Biochemist: The target is the Enterocin A immunity protein: MKWFAGGSERSVKALELIQNLQNSIEGKSEQKEISQLFQRYQSELESNASSVPFILSRMNVELFEVLTKHKINLSSEQLELLKELQKLSQIRYGY

The starting nanobody is: EVQLVESGGGLVQAGGSLRLSCVASGIILEDQLMAWYRQPPGNERDWVATIFQDFTVYADSVKGRFTVSRDNAKNTLYLQMNSLEPEDTATYYCWDNLHNIWGQGTLVTVSS

In silico complex, binder last:
Amino acid sequence: MKWFAGGSERSVKALELIQNLQNSIEGKSEQKEISQLFQRYQSELESNASSVPFILSRMNVELFEVLTKHKINLSSEQLELLKELQKLSQIRYGY
Amino acid sequence: EVQLVESGGGLVQAGGSLRLSCVASGIILEDQLMAWYRQPPGNERDWVATIFQDFTVYADSVKGRFTVSRDNAKNTLYLQMNSLEPEDTATYYCWDNLHNIWGQGTLVTVSS
């Protein structure tokens, strides 16, 4: 019996959350910047180039800079998605 | 109703420190994406720092000198400003992303 836990499940969940965020974000020029950002990090997650928490931590820095710089408002649903992503970026705590 | 009220601004000498507060009502700050901005006299507002959950990010101009933090029990956001420079003179605002609301601002004047 094979048990698959941790990394691949976390990566699949992260990709799902990012896709939902990408689908929910509307705007003009900043939508392109956010979409490109998500595509880069989706590629890193799919390749397993490094750990999921490390990839998401870097994504969060870039994302929050873009959101704040352009004053992009998030819906409550989008904030919940970001909270879930934040949980996945925690590597040592098991939240 | 959601309200944000900044305080703690004032006149300070270069090299000094101030701590700004942003007290929220009508929302629980712990769950919010919040930011500090500043508007220098005669200029557009500039982003200063952002906090969401335990994650923080800073503008390059304030990294290492400013620290954003939150006291969930007091529902208050803080901006600790150290090593202040005359270029830090501005009206400082806190911002709540979800509701797109701002406080009234608090003036910080840094004299040389």
């Amino acid at each position: 019996m094979k048990w698959f836990a941790g990394g691949s499940e976390r990566s699949v969940k992260a990709l799902e959350l990012i896709q939902n965020l990408q689908n929910s974000i509307e705007g003009k020029s900043e939508q392109k910047e956010i979409s490109q950002l998500f595509q880069r990090y989706q590629s890193e997650l799919e390749s397993n180039a490094s750990s999921v928490p490390f990839i998401l931590s870097r994504m969060n820095v870039e994302l929050f800079e873009v959101l704040t710089k352009h004053k992009i408002n998030l819906s409550s649903e989008q904030l919940e998605l970001l909270k879930e992503l934040q949980k996945l970026s925690q590597i040592r705590y098991g939240y | 109703e959601v309200q944000l009220v900044e305080s703690g601004g004032g006149l300070v000498q270069a090299g000094g420190s101030l701590r700004l507060s942003c007290v929220a009502s009508g929302i629980i700050l712990e769950d919010q994406l919040m930011a500090w901005y500043r508007q220098p006299p005669g200029n557009e507002r500039d982003w200063v720092a952002t906090i969401f959950q335990d994650f923080t990010v800073y503008a390059d101009s304030v990294k290492g000198r400013f620290t954003v933090s939150r006291d969930n029990a007091k529902n208050t956001l803080y901006l600790q400003m150290n090593s202040l420079e005359p270029e830090d003179t501005a009206t400082y605002y806190c911002w709540d992303n979800l509701h797109n609301i701002w406080g009234q601002g608090t003036l910080v004047t840094v004299s040389s």

Structural biologist: Every structure and every effect on binding here is a computed prediction, and none is a measurement.

Biochemist: Numbering each chain sequentially, the first round is T50S, in the nanobody's CDR2. How does it fare?

Structural biologist: It ranks lower, so the starting design remains the reference. The binder's Thr50 hydrogen-bonds to Thr68 on a target helix. Serine keeps the hydroxyl, yet the model cannot place this variant reliably. The missing methyl group may help fill the space or orient that hydroxyl.

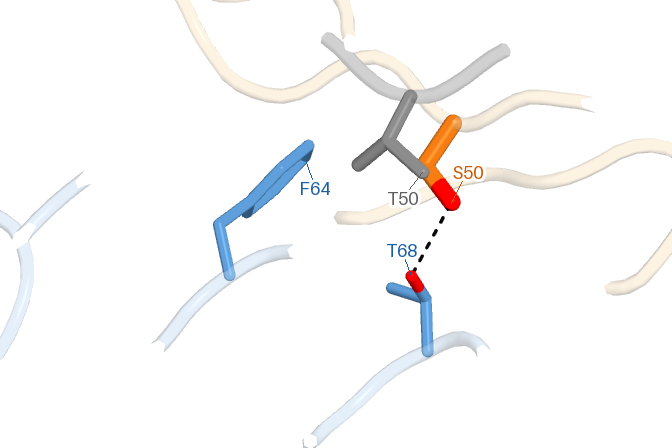
T50S near the target's Phe64 and Thr68, with the old side chain gray, the new one orange and target residues blue. These views use one predicted model apiece and draw its polar contacts as dashes; the text goes by what most predictions agree on, which may be fewer bonds.

Biochemist: What about N97R, in CDR3?

Structural biologist: It underperforms badly in silico and is dropped. The binder's Asn97 hydrogen-bonds to the backbone of Ile72 and Leu74 in a target loop, while its own backbone bonds to the target's Asn73. With arginine, no trustworthy binding geometry emerges. A long, charged side chain probably cannot reproduce those close-range bonds.

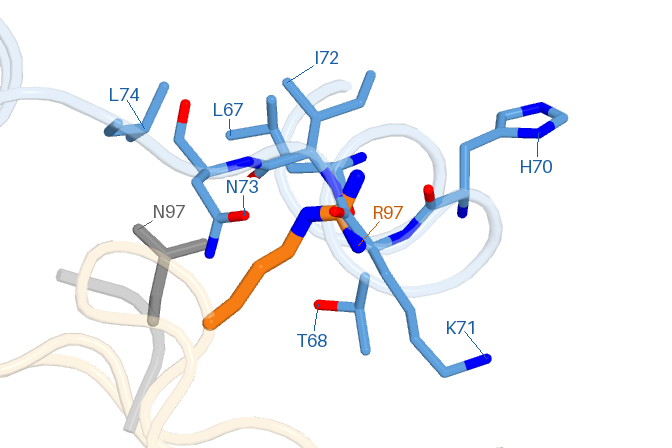
N97R laid onto the earlier design's pose, beside the target's Ile72, Asn73 and Leu74.

Biochemist: And F55L, in CDR2?

Structural biologist: That is predicted to be harmless, with no real gain, so the reference stands. The binder's Phe55 rests against the target's Asn60, Val61 and Phe64. Leucine keeps Asn60 and Phe64, and the binder's Val57 picks up Val61, so the aromatic ring seems dispensable.

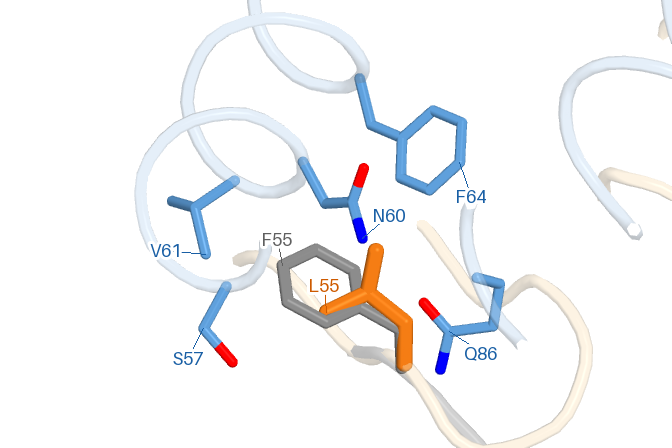
F55L with the target's Asn60, Val61 and Phe64.

Biochemist: What does N97F do?

Structural biologist: It ranks about level with the reference and is not kept. The nanobody docks differently, however. Phe97 gives up the bonds to the target loop and lies against the target's helical Leu82, Lys83 and Gln86. The tie therefore does not show that a ring fits the original site.

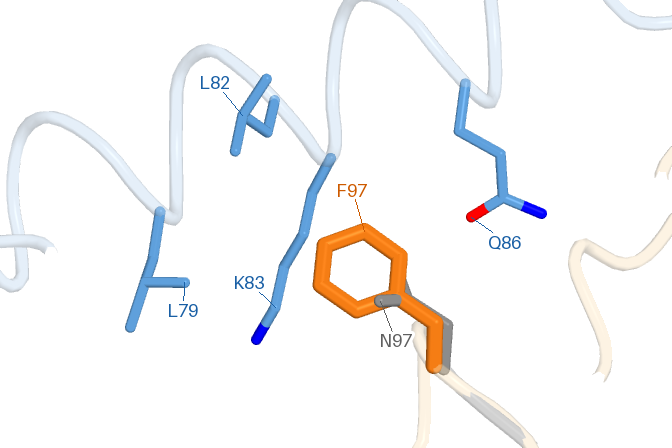
N97F with the old binder laid onto the new pose, near the target's Leu82, Lys83 and Gln86.

Biochemist: How about L33N, in CDR1?

Structural biologist: It is expected to reduce affinity sharply, and leucine stays. The binder's Leu33 touches the target's Phe64, whereas the asparagine variant has no dependable predicted position. The two side chains are similar in size, so the likely trouble is a polar amide against a hydrophobic surface.

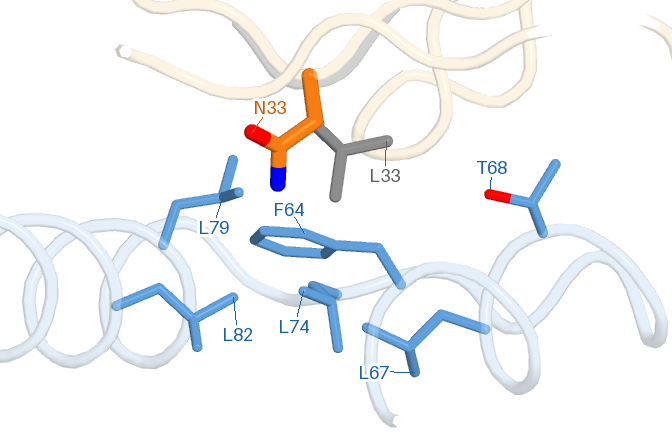
L33N laid onto the earlier design's pose, near the target's Phe64, Leu67 and Leu79.

Biochemist: Next is W95L, in CDR3.

Structural biologist: It ranks far lower and is discarded. The binder's Trp95 lies against Lys71 in the target loop, and with leucine the model no longer settles on a complex. A broad indole can cover a lysine's hydrocarbon stem, which the smaller leucine presumably does less well.

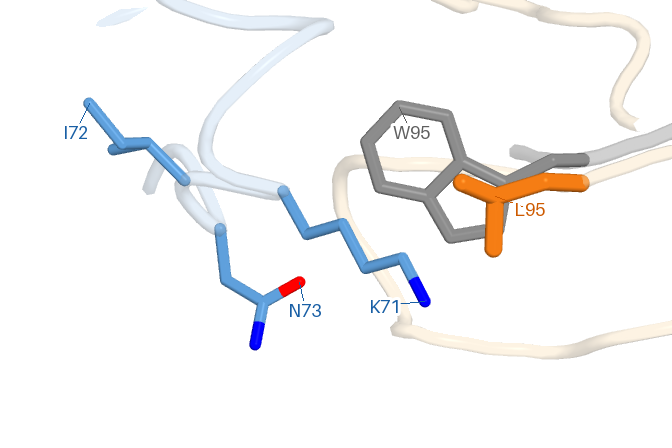
W95L beside the target's Lys71, Ile72 and Asn73.

Biochemist: What happens with Q53M, in CDR2?

Structural biologist: It outperforms the starting design in silico and becomes the reference. The binder's Gln53 touches the target's Gln86, and methionine adds Lys83 on the same helix. Its flexible, nonpolar chain plausibly suits the stems of those long residues. The gain comes even though the binder's Asp31 loses its salt bridge to Lys83.

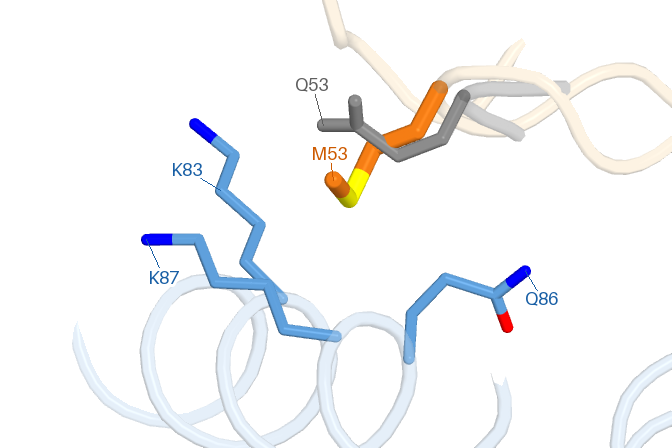
Q53M with the target's Lys83, Gln86 and Lys87.

Biochemist: And F55L, now with Met53 in place?

Structural biologist: This time it is predicted to be helpful, and it is carried forward. Leucine again keeps the target's Asn60 and Phe64 and gives up Val61. Elsewhere, the binder's Asp54 gains a hydrogen bond to the target's Gln86. In the framework, Trp47 reaches the target's Lys69, and the Arg45 backbone bonds to the target's Lys71. The smaller side chain may let the nanobody settle differently, a benefit that seems to depend on Met53.

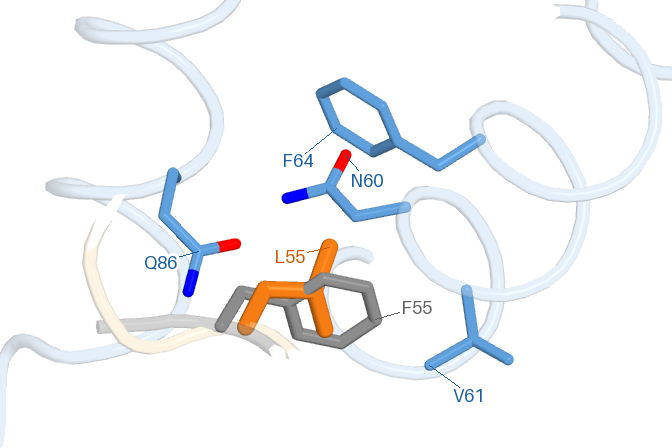
F55L among the target's Asn60, Val61, Phe64 and Gln86.

Biochemist: What comes of N97L?

Structural biologist: It ranks below the reference and is set aside. The binder's Leu97 touches the target's Leu67, Thr68 and Leu74, and its backbone bonds to Asn73 and Leu74. But leucine has no amide to hydrogen-bond with the target loop, and the link to Ile72 disappears. The added packing apparently does not make up for that.

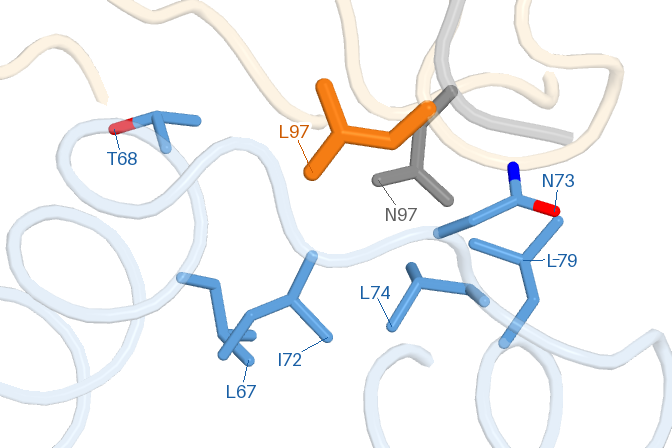
N97L with the target's Leu67, Thr68, Ile72, Asn73 and Leu74.

Biochemist: And T50L?

Structural biologist: It is expected to reduce affinity, so this reference keeps threonine. The binder's Leu50 still touches the target's Thr68 and reaches Phe64, but it cannot form threonine's hydrogen bond. The binder's Trp47 also lets go of the target's Lys69. Here those losses seem to outweigh the new hydrophobic contact.

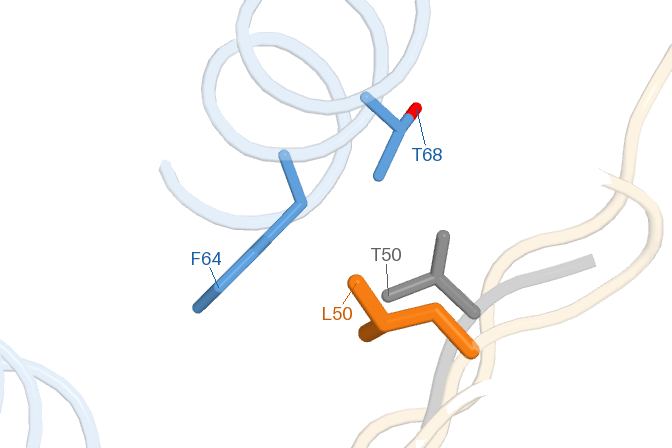
T50L beside the target's Phe64 and Thr68.

Biochemist: How does L55D compare?

Structural biologist: It underperforms in silico, and Leu55 stays. Aspartate keeps the target's Phe64, loses Asn60 and hydrogen-bonds to Gln86. Meanwhile the binder's Asp54 loses its bonds to the target's Gln86 and Gln90, and the binder's Leu33 comes off Phe64. A short carboxylate right beside Asp54 may compete for the same partner.

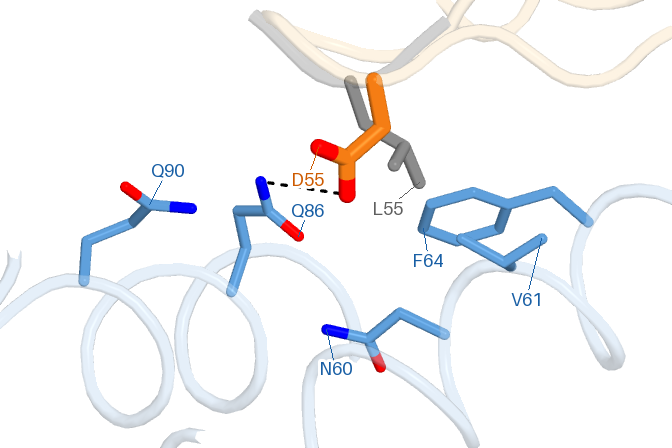
L55D near the target's Asn60, Phe64, Gln86 and Gln90.

Biochemist: What about L55V?

Structural biologist: It is predicted to be harmless but no better, so it is not adopted. The binder's Val55 holds on to the target's Phe64 and trades Asn60 for Gln86. The binder's Leu33 shifts from Phe64 to the target's Thr68, and its Asp54 loses the bond to the target's Gln90. A smaller aliphatic residue appears adequate here.

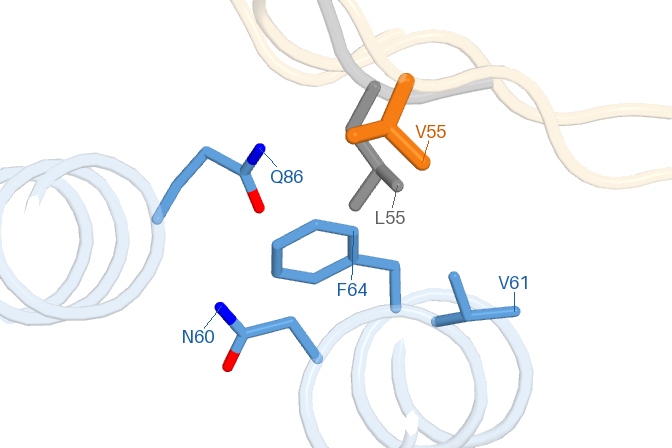
L55V with the target's Asn60, Phe64 and Gln86.

Biochemist: The next round pairs Q32Y, in CDR1, with T50L. What is the result?

Structural biologist: The pair is expected to enhance affinity, and both mutations enter the reference. The binder's Gln32 has no consistent contact, but tyrosine lies along the target's Leu79, Glu80 and Lys83 and hydrogen-bonds to Glu80. Leu50 again swaps the bond to the target's Thr68 for packing against Phe64 and Thr68.

Elsewhere, the binder's Trp95 gains the target's Ile72. The binder's Leu33 and Leu55 lose the target's Leu79 and Asn60, respectively, and its Asn97 loses the backbone bond to Asn73. Since T50L alone ranks lower, tyrosine is the likelier source of the gain, though the two may cooperate.

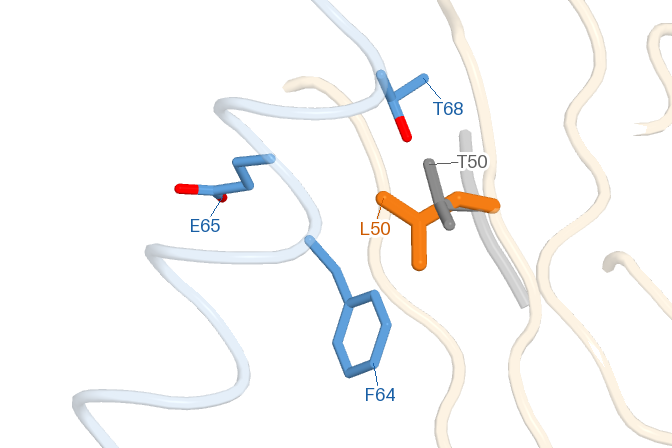
T50L, from the paired mutations, with the target's Phe64, Glu65 and Thr68.

Biochemist: How does N97L do against this reference?

Structural biologist: It ranks much lower and is rejected. The binder's Leu97 touches the target's Thr68 and Leu74 and makes a backbone bond to Leu74, but the amide's grip on the loop is gone. Farther off, the binder's Tyr32 loses its bond to the target's Glu80, and Met53 leaves the target's Lys87. Despite new contacts with the target's Ser75 and Leu79, this suggests that Asn97 helps position the wider interface.

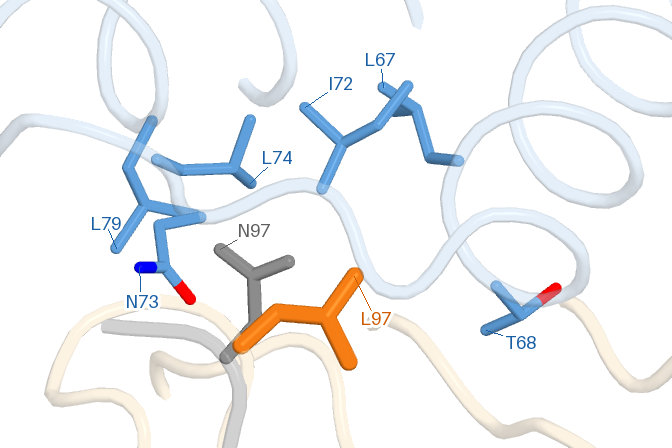
N97L beside the target's Thr68, Ile72, Asn73 and Leu74.

Biochemist: And L55E?

Structural biologist: No real change in affinity is expected, and leucine is retained. In this reference the binder's Leu55 touches the target's Val61, Phe64 and Gln86. Glutamate keeps the first two, while the binder's Leu33 loses Phe64. Its extra methylene may let it pack while holding the charge farther away than aspartate can, although the two are compared with different references.

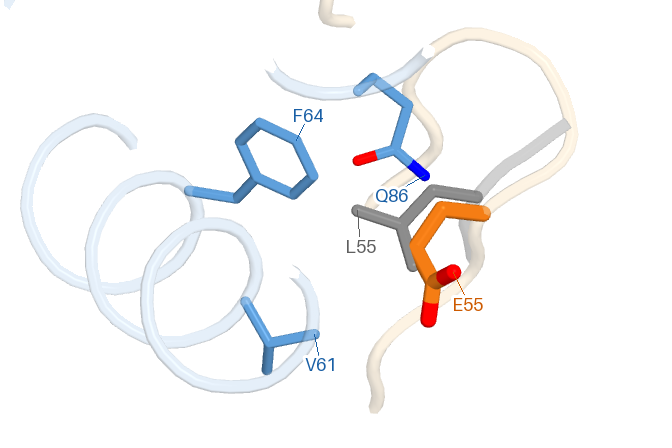
L55E with the target's Val61, Phe64 and Gln86.

Biochemist: What does L98Y do in CDR3?

Structural biologist: It is predicted to be harmful, so Leu98 stays. That leucine sits against Ser76 and Leu79 at the start of a target helix, whereas tyrosine touches Ser75 and Ser76 and misses Leu79. A few contacts form elsewhere, but the binder's Tyr32 loses its bond to the target's Glu80, and Trp95 loses the target's Ile72 and Asn73. The bulkier ring may nudge neighbouring binder residues out of position.

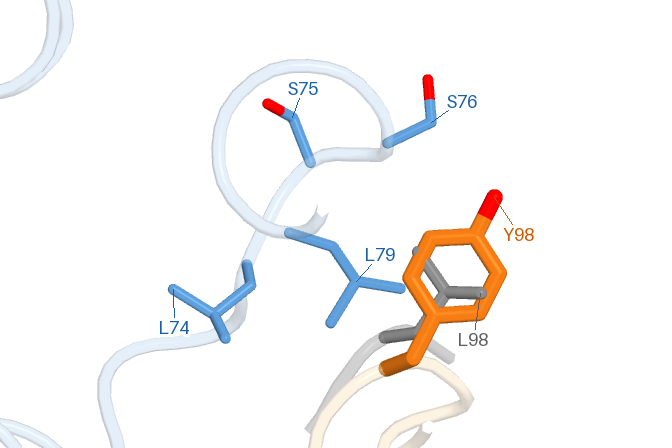
L98Y near the target's Ser75, Ser76 and Leu79.

Biochemist: And N100M, also in CDR3?

Structural biologist: It underperforms by a wide margin in silico and is not kept. Asparagine and methionine both touch the target's Asn73, so the direct contact does not explain the drop. The binder's Trp95 and Asn97 both lose Asn73, and Trp95 also loses the target's Ile72. Asn100 may help shape CDR3 against that loop.

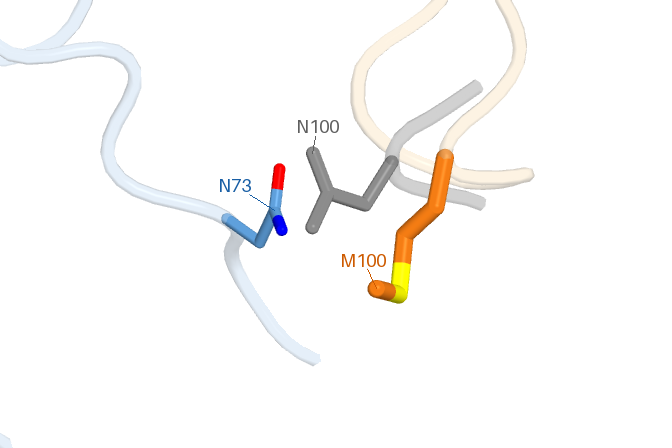
N100M beside the target's Asn73.

Biochemist: What about N97L and L98Y together?

Structural biologist: The combination ranks far lower, leaving the reference unchanged. The binder's Leu97 has only a backbone bond to the target's Leu74, while Tyr98 spreads over Leu74, Ser75, Ser76 and Leu79. Once more the binder's Tyr32 loses its bond to the target's Glu80, and Trp95 leaves the target's Ile72 and Asn73. Each mutation is predicted to be harmful alone, and the tyrosine's broader contact does not rescue the pair.

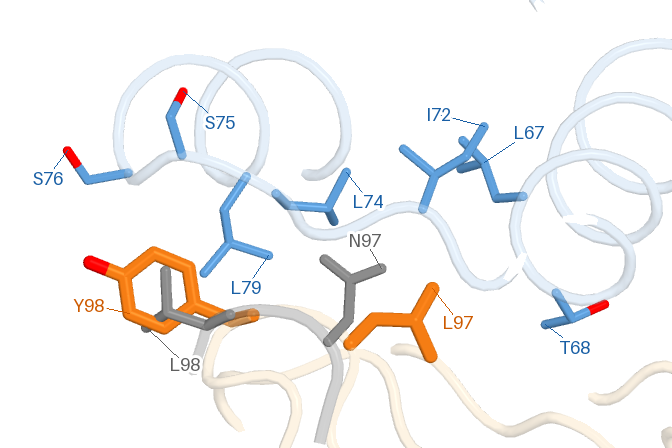
N97L and L98Y with the target's Ile72, Leu74, Ser75, Ser76 and Leu79.

Biochemist: How does Y32L fare?

Structural biologist: It is expected to reduce affinity, and tyrosine stays. The binder's Tyr32 covers the target's Leu79, Glu80 and Lys83 and bonds to Glu80, while leucine makes no lasting contact. The binder's Phe52 picks up Leu79, but Trp95 loses the target's Ile72 and Asn73. With glutamine also failing to engage, the site seems to reward tyrosine's reach, ring and hydroxyl.

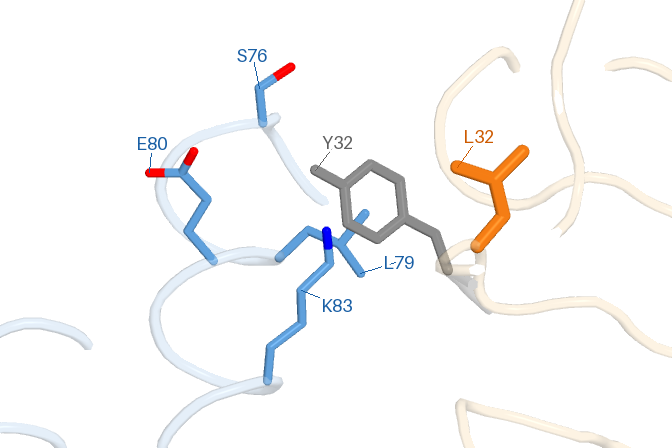
Y32L near the target's Leu79, Glu80 and Lys83.

Biochemist: Which design comes out best overall?

Structural biologist: The one carrying Q32Y, T50L, Q53M and F55L. It ranks far higher than the starting design, and its interface is predicted with confidence. Its sequence is: EVQLVESGGGLVQAGGSLRLSCVASGIILEDYLMAWYRQPPGNERDWVALIFMDLTVYADSVKGRFTVSRDNAKNTLYLQMNSLEPEDTATYYCWDNLHNIWGQGTLVTVSS

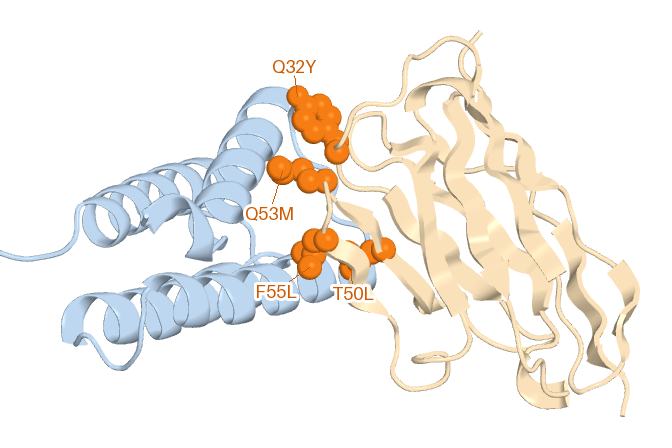
The whole final complex, with the target pale blue, the binder pale orange and the side chains that differ from the start as orange spheres.

Biochemist: So what does this target want from a binder?

Structural biologist: The predictions favor a binder that covers two helices and grips the loop between them. Around the target's Phe64 and Thr68, they favor nonpolar packing from the binder's Leu33 and Phe52, supported by the framework's Tyr37 and Trp47, although only Leu33 is probed by mutation. Binder position 50 takes threonine, or leucine when accompanied by Tyr32. Position 55 is more forgiving, with valine or glutamate ranking level with leucine.

Along the target helix from Leu79 to Lys87, they favor tyrosine at binder position 32 to pack and bond with Glu80, a flexible nonpolar methionine at 53, and a compact leucine at 98. At the target loop from Lys71 to Leu74, they favor the binder's broad Trp95, the backbone-binding amide of Asn97, and Asn100 alongside.

In the binder, they argue against serine at 50, aspartate at 55, a polar amide at 33, leucine at 32 or 95, tyrosine at 98 and methionine at 100. Above all, they disfavor trading Asn97 for leucine or arginine, since new nonpolar contacts there do not appear to replace its hydrogen bonds.